Designing a minibinder against an Ltp-like lipoprotein

The surface this binder covers is made of helices and their adjoining loops, with tyrosines and methionines lying among charged and polar side chains. It belongs to a Bacillota protein, the putative host cell surface-exposed lipoprotein Ltp-like HTH region domain-containing protein, and the sequence here may be just one domain of it.

Target sequence: MIKGQQYAERMYMSERGVYDQLVSEYGENFPEEAAQYAIENIKADYNKNALEKAKTYQSRMSMSRDSIWEQLVSEHGENFTEEQANFALENLPN

The binder has 85 residues and meets the target mainly through its second and third helices.

Starting binder sequence: GFSKETKEEILRLAKKLRKLAKEGKPEGLKAFYFIANRIAFDIIEEYKENEEVVDLIIKLSARAKANYDEESAEAFVEVALELIN

Modelled complex:
């Protein structure tokens, strides 16, 4: 699905974040089967996405590194994996 | 530019976003998150060749989602509505 790729690529979203955005009645309201197909066909570097999100939180929000990590992995935040969030913090400029 | 249908959609979503932020209820967080992303997505689709606008919208929507308050929501919505005007 074109929308899934664009959410991931242009908005630096996590894989779970894209799925949730596609299925939610407040998002795109796609059937679960269509959203699953979409995320299976996305070509994205989710480590890079996590890093870009971390940079935004650091530069625009002045968030501490611990707070950035929590926002990245939170189910109610960006919903990245711990590995992706760790990658982001390892590569985040000081 | 934006189609009439897209402008009307963004206006409706912006009103909902502001209402959710004003209410501030925990159960409104998911709806707020997804609506903010929809507004940002539509603007990014139209302005994709303008890196400054794309960066601004991403940052404003991220701030709104992280804070879930009227001030951050209004800052995002005001810019979004100006861009579709």
């Amino acid at each position: 699905m074109i929308k899934g790729q664009q959410y991931a690529e242009r908005m630096y979203m996590s894989e779970r974040g894209v799925y949730d955005q596609l299925v939610s009645e407040y998002g795109e309201n796609f059937p679960e089967e269509a959203a699953q197909y979409a995320i299976e066909n996305i070509k994205a570097d989710y480590n890079k996405n996590a890093l870009e999100k971390a940079k935004t939180y650091q530069s625009r929000m002045s968030m501490s590194r611990d707070s950035i990590w929590e926002q990245l992995v939170s189910e109610h935040g960006e919903n990245f994996t711990e590995e992706q969030a760790n990658f982001a913090l390892e590569n985040l400029p000081n | 530019g934006f189609s009439k249908e897209t402008k009307e959609e963004i206006l409706r979503l912006a009103k909902k976003l502001r209402k959710l932020a004003k209410e501030g209820k925990p159960e409104g967080l998911k709806a707020f998150y997804f609506i903010a992303n929809r507004i940002a997505f539509d603007i990014i689709e139209e302005y994709k060749e303008n890196e400054e606008v794309v960066d601004l919208i991403i940052k404003l929507s991220a701030r709104a989602k992280a804070n879930y308050d009227e001030e951050s929501a209004e800052a995002f919505v005001e810019v979004a509505l100006e861009l579709i005007n």

All structures and outcomes here are computed predictions, with no laboratory measurement behind them. Each trial mutates the running best and is ranked against it, and its mutations carry forward only if it ranks better.

Trial 1 makes K48E in a binder loop, where Lys48 rests against the target's Arg10, one positive charge beside another. The design ranks about the same. Glu48 forms a salt bridge with Arg10, but exposed charge pairs often add little, perhaps because water already screens them.

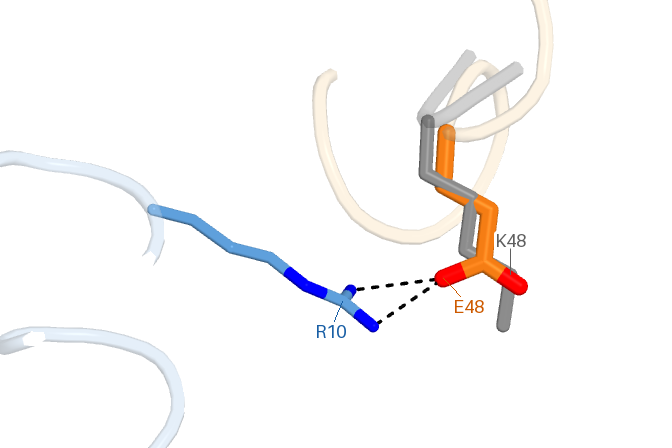
K48E beside target Arg10, with the old side chain in gray, the new one in orange and the target in blue. Here and below, any dashes link polar atoms that lie close in one sampled model; some don't hold up in repeat predictions, and the text doesn't count them.

Trial 2 combines K30T, N37H, R38S and E45T on the second helix. Binder Lys30 grazes target His76, while binder Asn37, Arg38 and Glu45 hydrogen-bond to the target's Gln21, Gly27 backbone and Gln6, respectively. This variant ranks worse and cannot be placed reliably on the target. Disturbing several hydrogen bonds at once may be responsible, though no single mutation can be blamed.

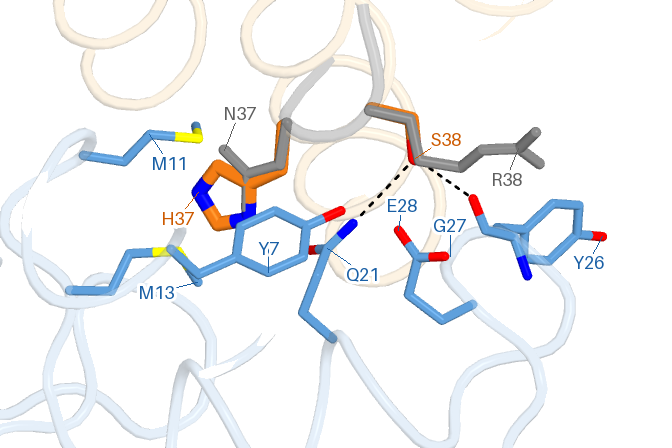
N37H and R38S, with target residues including Met11, Gln21 and Gly27.

Trial 3 tries I35L at a binder residue that leans on target Tyr26. The ranking is essentially unchanged. Leucine touches the same ring, so either hydrophobic shape seems to serve.

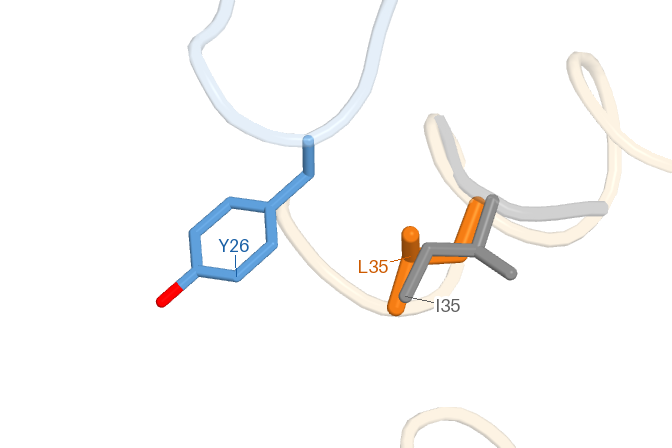
I35L next to target Tyr26.

Trial 4 pairs R38N with N67Y. Binder Arg38 bonds to the backbone of target Gly27, and binder Asn67, on the third helix, only brushes target Met61. The pair ranks worse, again without a dependable model of the complex. Both variants that shorten Arg38 have fared this way, hinting that its reach or charge matters, but neither tests it alone.

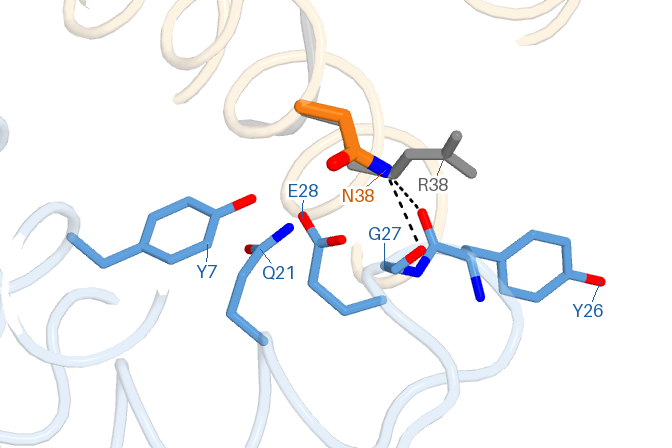
R38N near target Tyr26, Gly27 and Glu28.

Trial 5, A31G, removes the methyl group with which binder Ala31 touches target Tyr26. It ranks level with the running best. Glycine hardly reaches the ring, which suggests that the methyl contributes little.

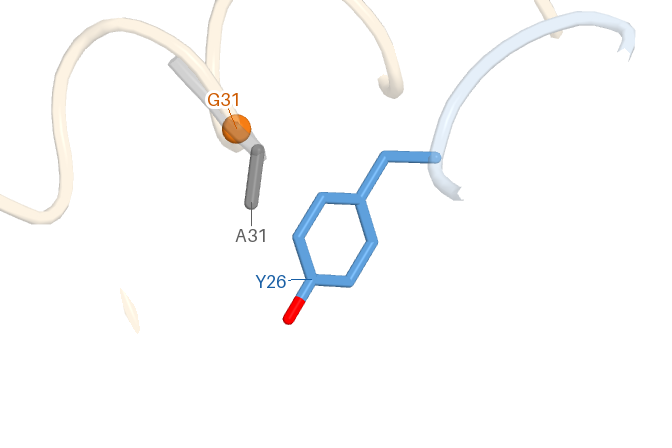
A31G beside target Tyr26.

Trial 6 replaces the same alanine against target Tyr26 through A31I. The design ranks better and becomes the running best. Ile31 has the same partner, and its larger, branched side chain probably buries more of the aromatic ring. Elsewhere, binder Lys30 settles against target His76 and binder Lys65 forms a salt bridge with target Glu78, although binder Asp42 nears the like charge of target Glu28.

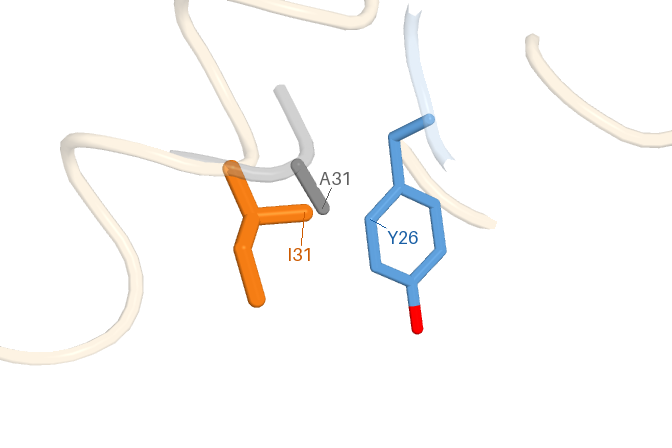
A31I beside target Tyr26.

Trial 7 applies I31R to the isoleucine now lying on target Tyr26. It ranks worse. Arg31 still touches the tyrosine and adds a hydrogen bond to it, while the salt bridge to target Glu78 disappears. A compact hydrophobic side chain seems to suit this spot more than a flexible, charged one, even with the extra bond.

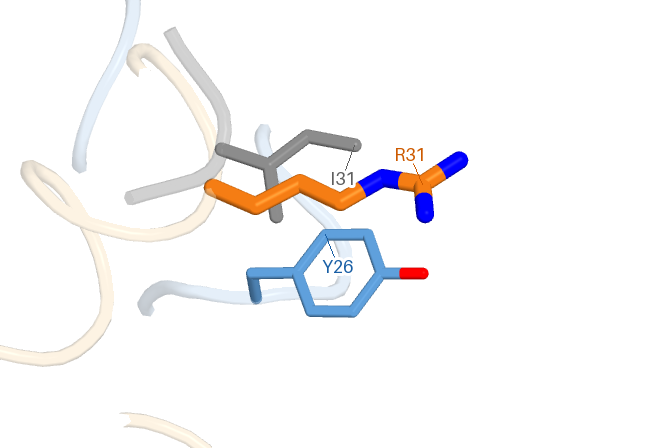
I31R beside target Tyr26.

Trial 8 introduces I35Q and F41Y. Binder Ile35 contacts target Tyr26, and binder Phe41 nestles among the target's Lys3, Gln6, Tyr7 and Met11. Together the mutations leave the rank about where it was. Gln35 retains the tyrosine contact, while Tyr41 gives up Met11 and gains a backbone hydrogen bond with Gln6. Both sites appear to tolerate some polarity.

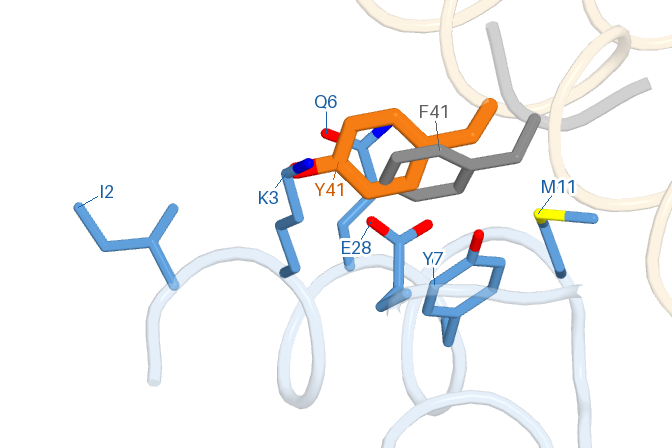
F41Y among target residues including Lys3, Gln6, Tyr7 and Met11.

Trial 9 adds a hydroxyl with F34Y. Binder Phe34 lies against the target's Asp20, Gln21, Ser24 and Tyr26, and has a backbone hydrogen bond with Gln21. The variant ranks worse. Tyr34 keeps that bond but loses its packing against Gln21, and binder Glu45 loses its bond to target Gln6. The longer side chain may not seat as well here.

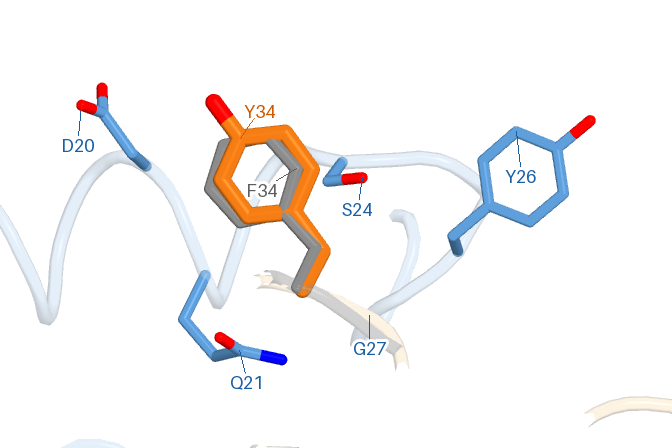
F34Y with target Asp20, Gln21, Ser24 and Tyr26.

Trial 10 changes that same ring with F34H and adds A66P, where binder Ala66 lightly meets the target's Tyr57, Met61 and Gln71. The result is a near tie. His34 trades contact with target Tyr26 for a hydrogen bond to target Ser24, Pro66 presses on Tyr57 and Met61, and binder Lys30 pairs with target Asp20. Gains and losses may cancel.

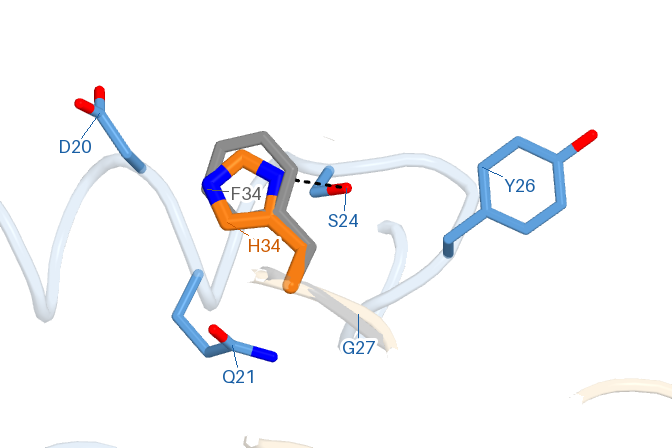
F34H with target Asp20, Gln21, Ser24 and Tyr26.

Trial 11, F41V, shrinks the binder side chain that spans target Lys3, Gln6, Tyr7 and Met11. The rank hardly moves. Valine holds on to Tyr7 and Met11, while binder Asn37 shifts from Met11 to target Tyr7 and Met13, and binder Ala40 meets Met11. These neighbours may compensate for the missing ring.

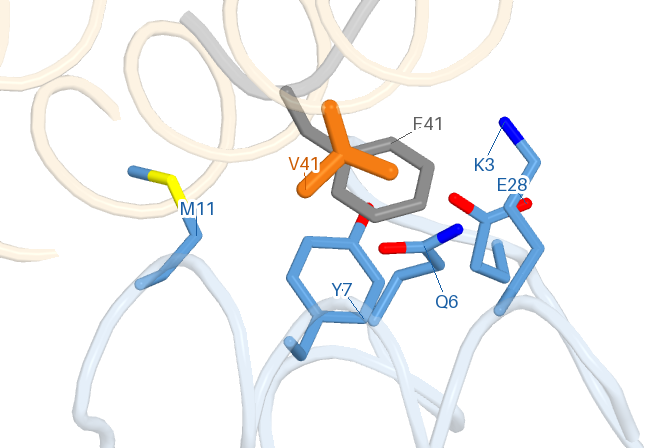
F41V with target Lys3, Gln6, Tyr7 and Met11.

Trial 12 combines K16R, F34Q, F41Y and A62V. Binder Lys16, on the first helix, touches target Tyr26, the two phenylalanines sit as described, and binder Ala62 skims the target's Thr56, Tyr57 and Met61. This design ranks about the same as the running best. Arg16, Gln34 and Tyr41 hydrogen-bond to target Tyr26, Ser24 and Gln6, respectively, and Val62 meets Thr56 and Tyr57. Gln34 loses most of the phenylalanine's packing, however, which may offset those additions.

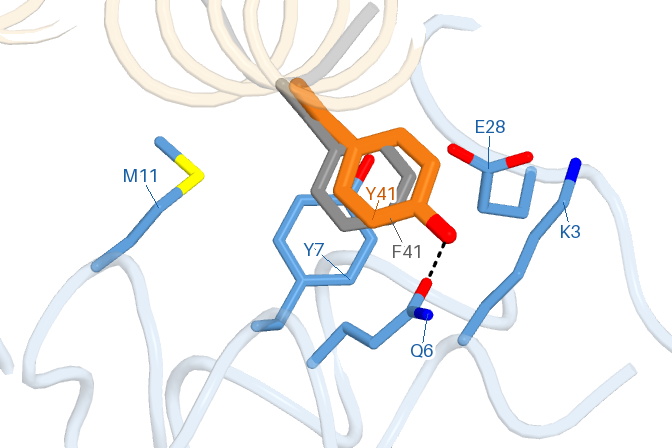
F41Y with target Lys3, Gln6, Tyr7, Met11 and Glu28.

Trial 13 makes E45M, where binder Glu45 has a hydrogen bond to target Gln6 and a salt bridge to target Arg10. The design ranks far better and takes over as the running best. Met45 gives up both interactions and simply lies against Gln6, while binder Lys48 gains contact with Arg10. The contacts alone do not explain so large a gain. One possibility is that glutamate pays more to shed water here than its polar bonds return.

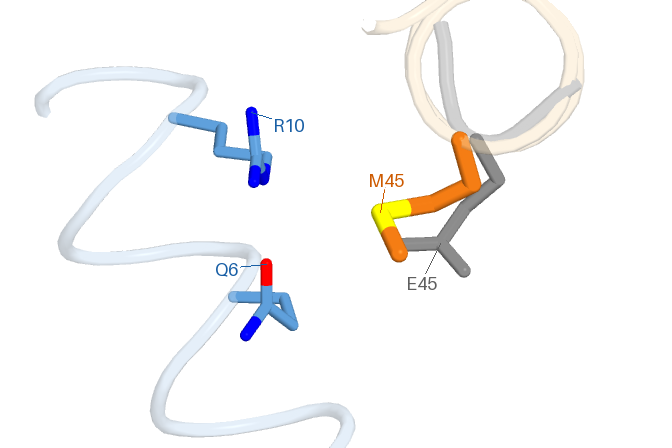
E45M beside target Gln6 and Arg10.

Trial 14 exchanges basic residues through K30R and R38K. Binder Lys30 touches target His76, while binder Arg38 bonds to the backbone of target Gly27 and pairs with target Glu28. The combination ranks better, and both mutations carry forward. Arg30 forms a salt bridge with target Asp20 and a hydrogen bond to the backbone of target Glu75. Lys38 loses the backbone bond and sits near the positive target Lys3, but keeps the salt bridge and rests against Gly27 and Glu28. A closer fit to the two acidic residues is plausible, though the credit cannot be divided.

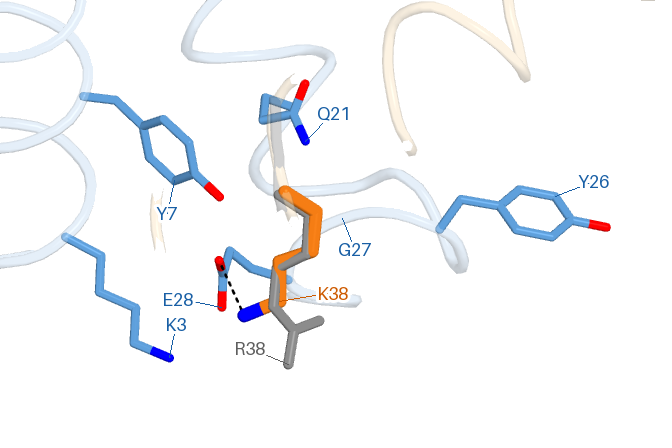
R38K with target residues including Lys3, Gly27 and Glu28.

Trial 15 uses A62M to lengthen the binder alanine that scarcely reaches target Thr56, Tyr57 and Met61. No clear change in rank follows. Met62 contacts all three as well as target Lys53, but binder Lys65 loses its salt bridge to target Glu78, possibly cancelling the benefit.

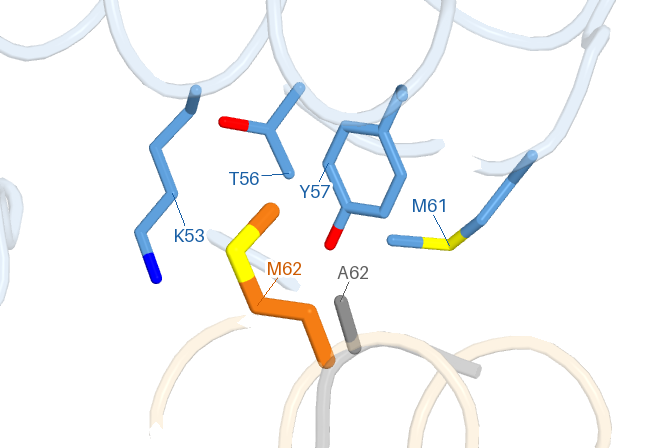
A62M with target Lys53, Thr56, Tyr57 and Met61.

Trial 16 makes I44Y, where binder Ile44 sits against target Arg10. It ranks far worse. Tyr44 keeps that contact and hydrogen-bonds to target Gln6, while binder Lys48 parts from Arg10. The bulky ring may crowd this region, but the size of the drop is not evident from the contacts.

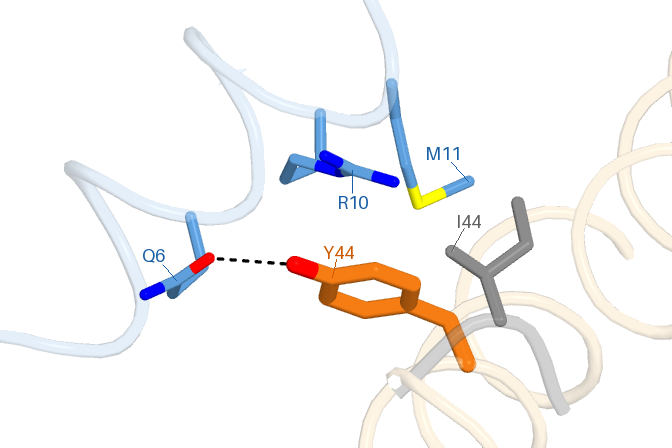
I44Y near target Gln6, Arg10 and Met11.

Trial 17 alters the third helix with I58L, K59A, A62M and K65R. Binder Ile58 grazes target Thr56, binder Lys59 lies on target Arg60, and binder Ala62 has the light contacts seen before. Binder Lys65 pairs with target Glu78, close to target Lys53. The set ranks better and becomes the running best. Leu58 reaches the target's Met11 and Tyr12, Met62 covers its Lys53, Thr56, Tyr57 and Met61, and Ala59 and Arg65 keep their predecessors' partners. Since A62M alone makes no clear difference, the gain appears to need at least one other mutation. Leucine's new packing may help, as may arginine holding the salt bridge that lysine loses in trial 15.

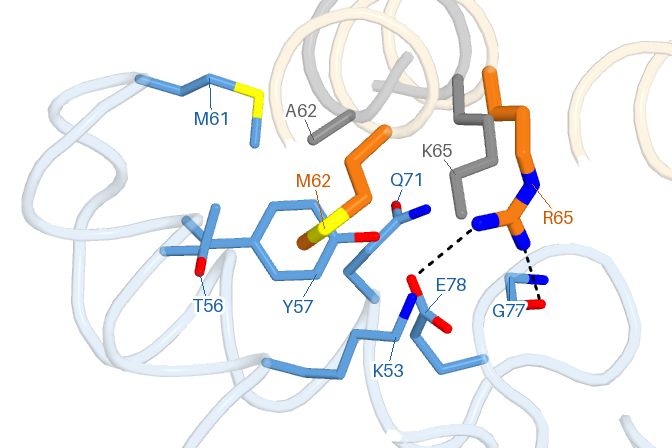
A62M and K65R with target residues including Lys53, Tyr57, Met61 and Glu78.

Trial 18 brings together F34Y, F41D, K48Q and R63M. Binder Phe34 sits by target Gln21 and Tyr26, and binder Phe41 by target Tyr7 and Met11, while binder Lys48 and Arg63 touch target Arg10 and Met61, respectively. The variant ranks far worse, and the binder shifts on the target. Tyr34 moves to target Gly27 and Glu28, Asp41 pairs with Arg10, Gln48 has no stable partner, and Met63 stays on Met61. Binder Asn37 also loses its bond to Gln21. F34Y already ranks worse alone, and a charge facing Tyr7 and Met11 may compound the problem.

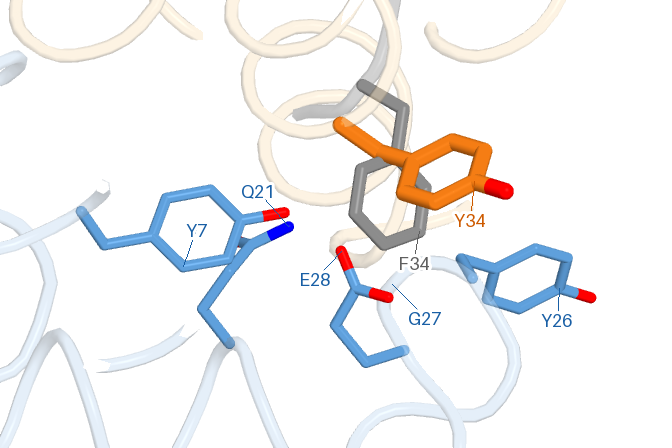
F34Y near target Tyr26, Gly27 and Glu28, with the old binder laid onto the new pose.

Trial 19 tries L29R, where binder Leu29 touches target His76 in the running best. The two designs rank about equally. Arg29 makes no lasting contact with the target, suggesting that the leucine's contact is dispensable.

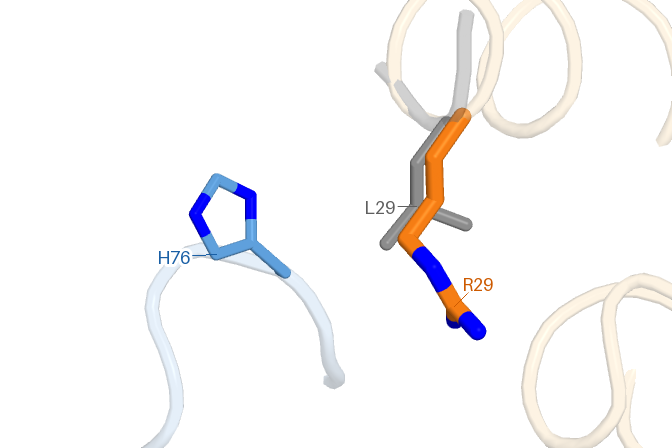
L29R near target His76.

The overall best is the design from trial 17, which carries K30R, A31I, R38K, E45M, I58L, K59A, A62M and K65R. It ranks far better than the start, and its interface is predicted with confidence.

Final binder sequence: GFSKETKEEILRLAKKLRKLAKEGKPEGLRIFYFIANKIAFDIIMEYKENEEVVDLILALSMRARANYDEESAEAFVEVALELIN

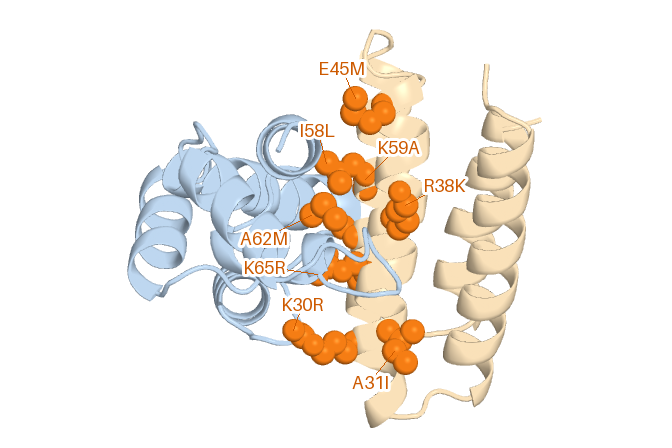
The whole final complex, with the target in pale blue, the binder in pale orange and side chains that differ from the start as orange spheres.

Against this target, the predictions favor hydrophobic packing along the binder's second helix. The clearest evidence is for isoleucine at binder position 31, against target Tyr26, and methionine at 45, against target Gln6. Between them, binder Phe34 and Asn37 engage target Gln21, and binder Phe41 covers target Tyr7 and Met11. Binder position 41 also accepts valine or tyrosine, and 35 accepts leucine or glutamine.

With support only from grouped mutations, the predictions also favor long, positive side chains at binder positions 30, 38 and 65, facing the target's Asp20, Glu28 and Glu78. The same caution applies to the third helix's Leu58, on target Met11 and Tyr12, and its Met62, on target Tyr57 and Met61.

The predictions disfavor arginine at binder position 31 and tyrosine at 34 or 44, and less certainly a short, neutral residue at 38 or aspartate at 41. An added hydrogen bond or salt bridge is not enough by itself to improve predicted binding on this surface, where the shape and chemistry of the whole side chain seem to count for more.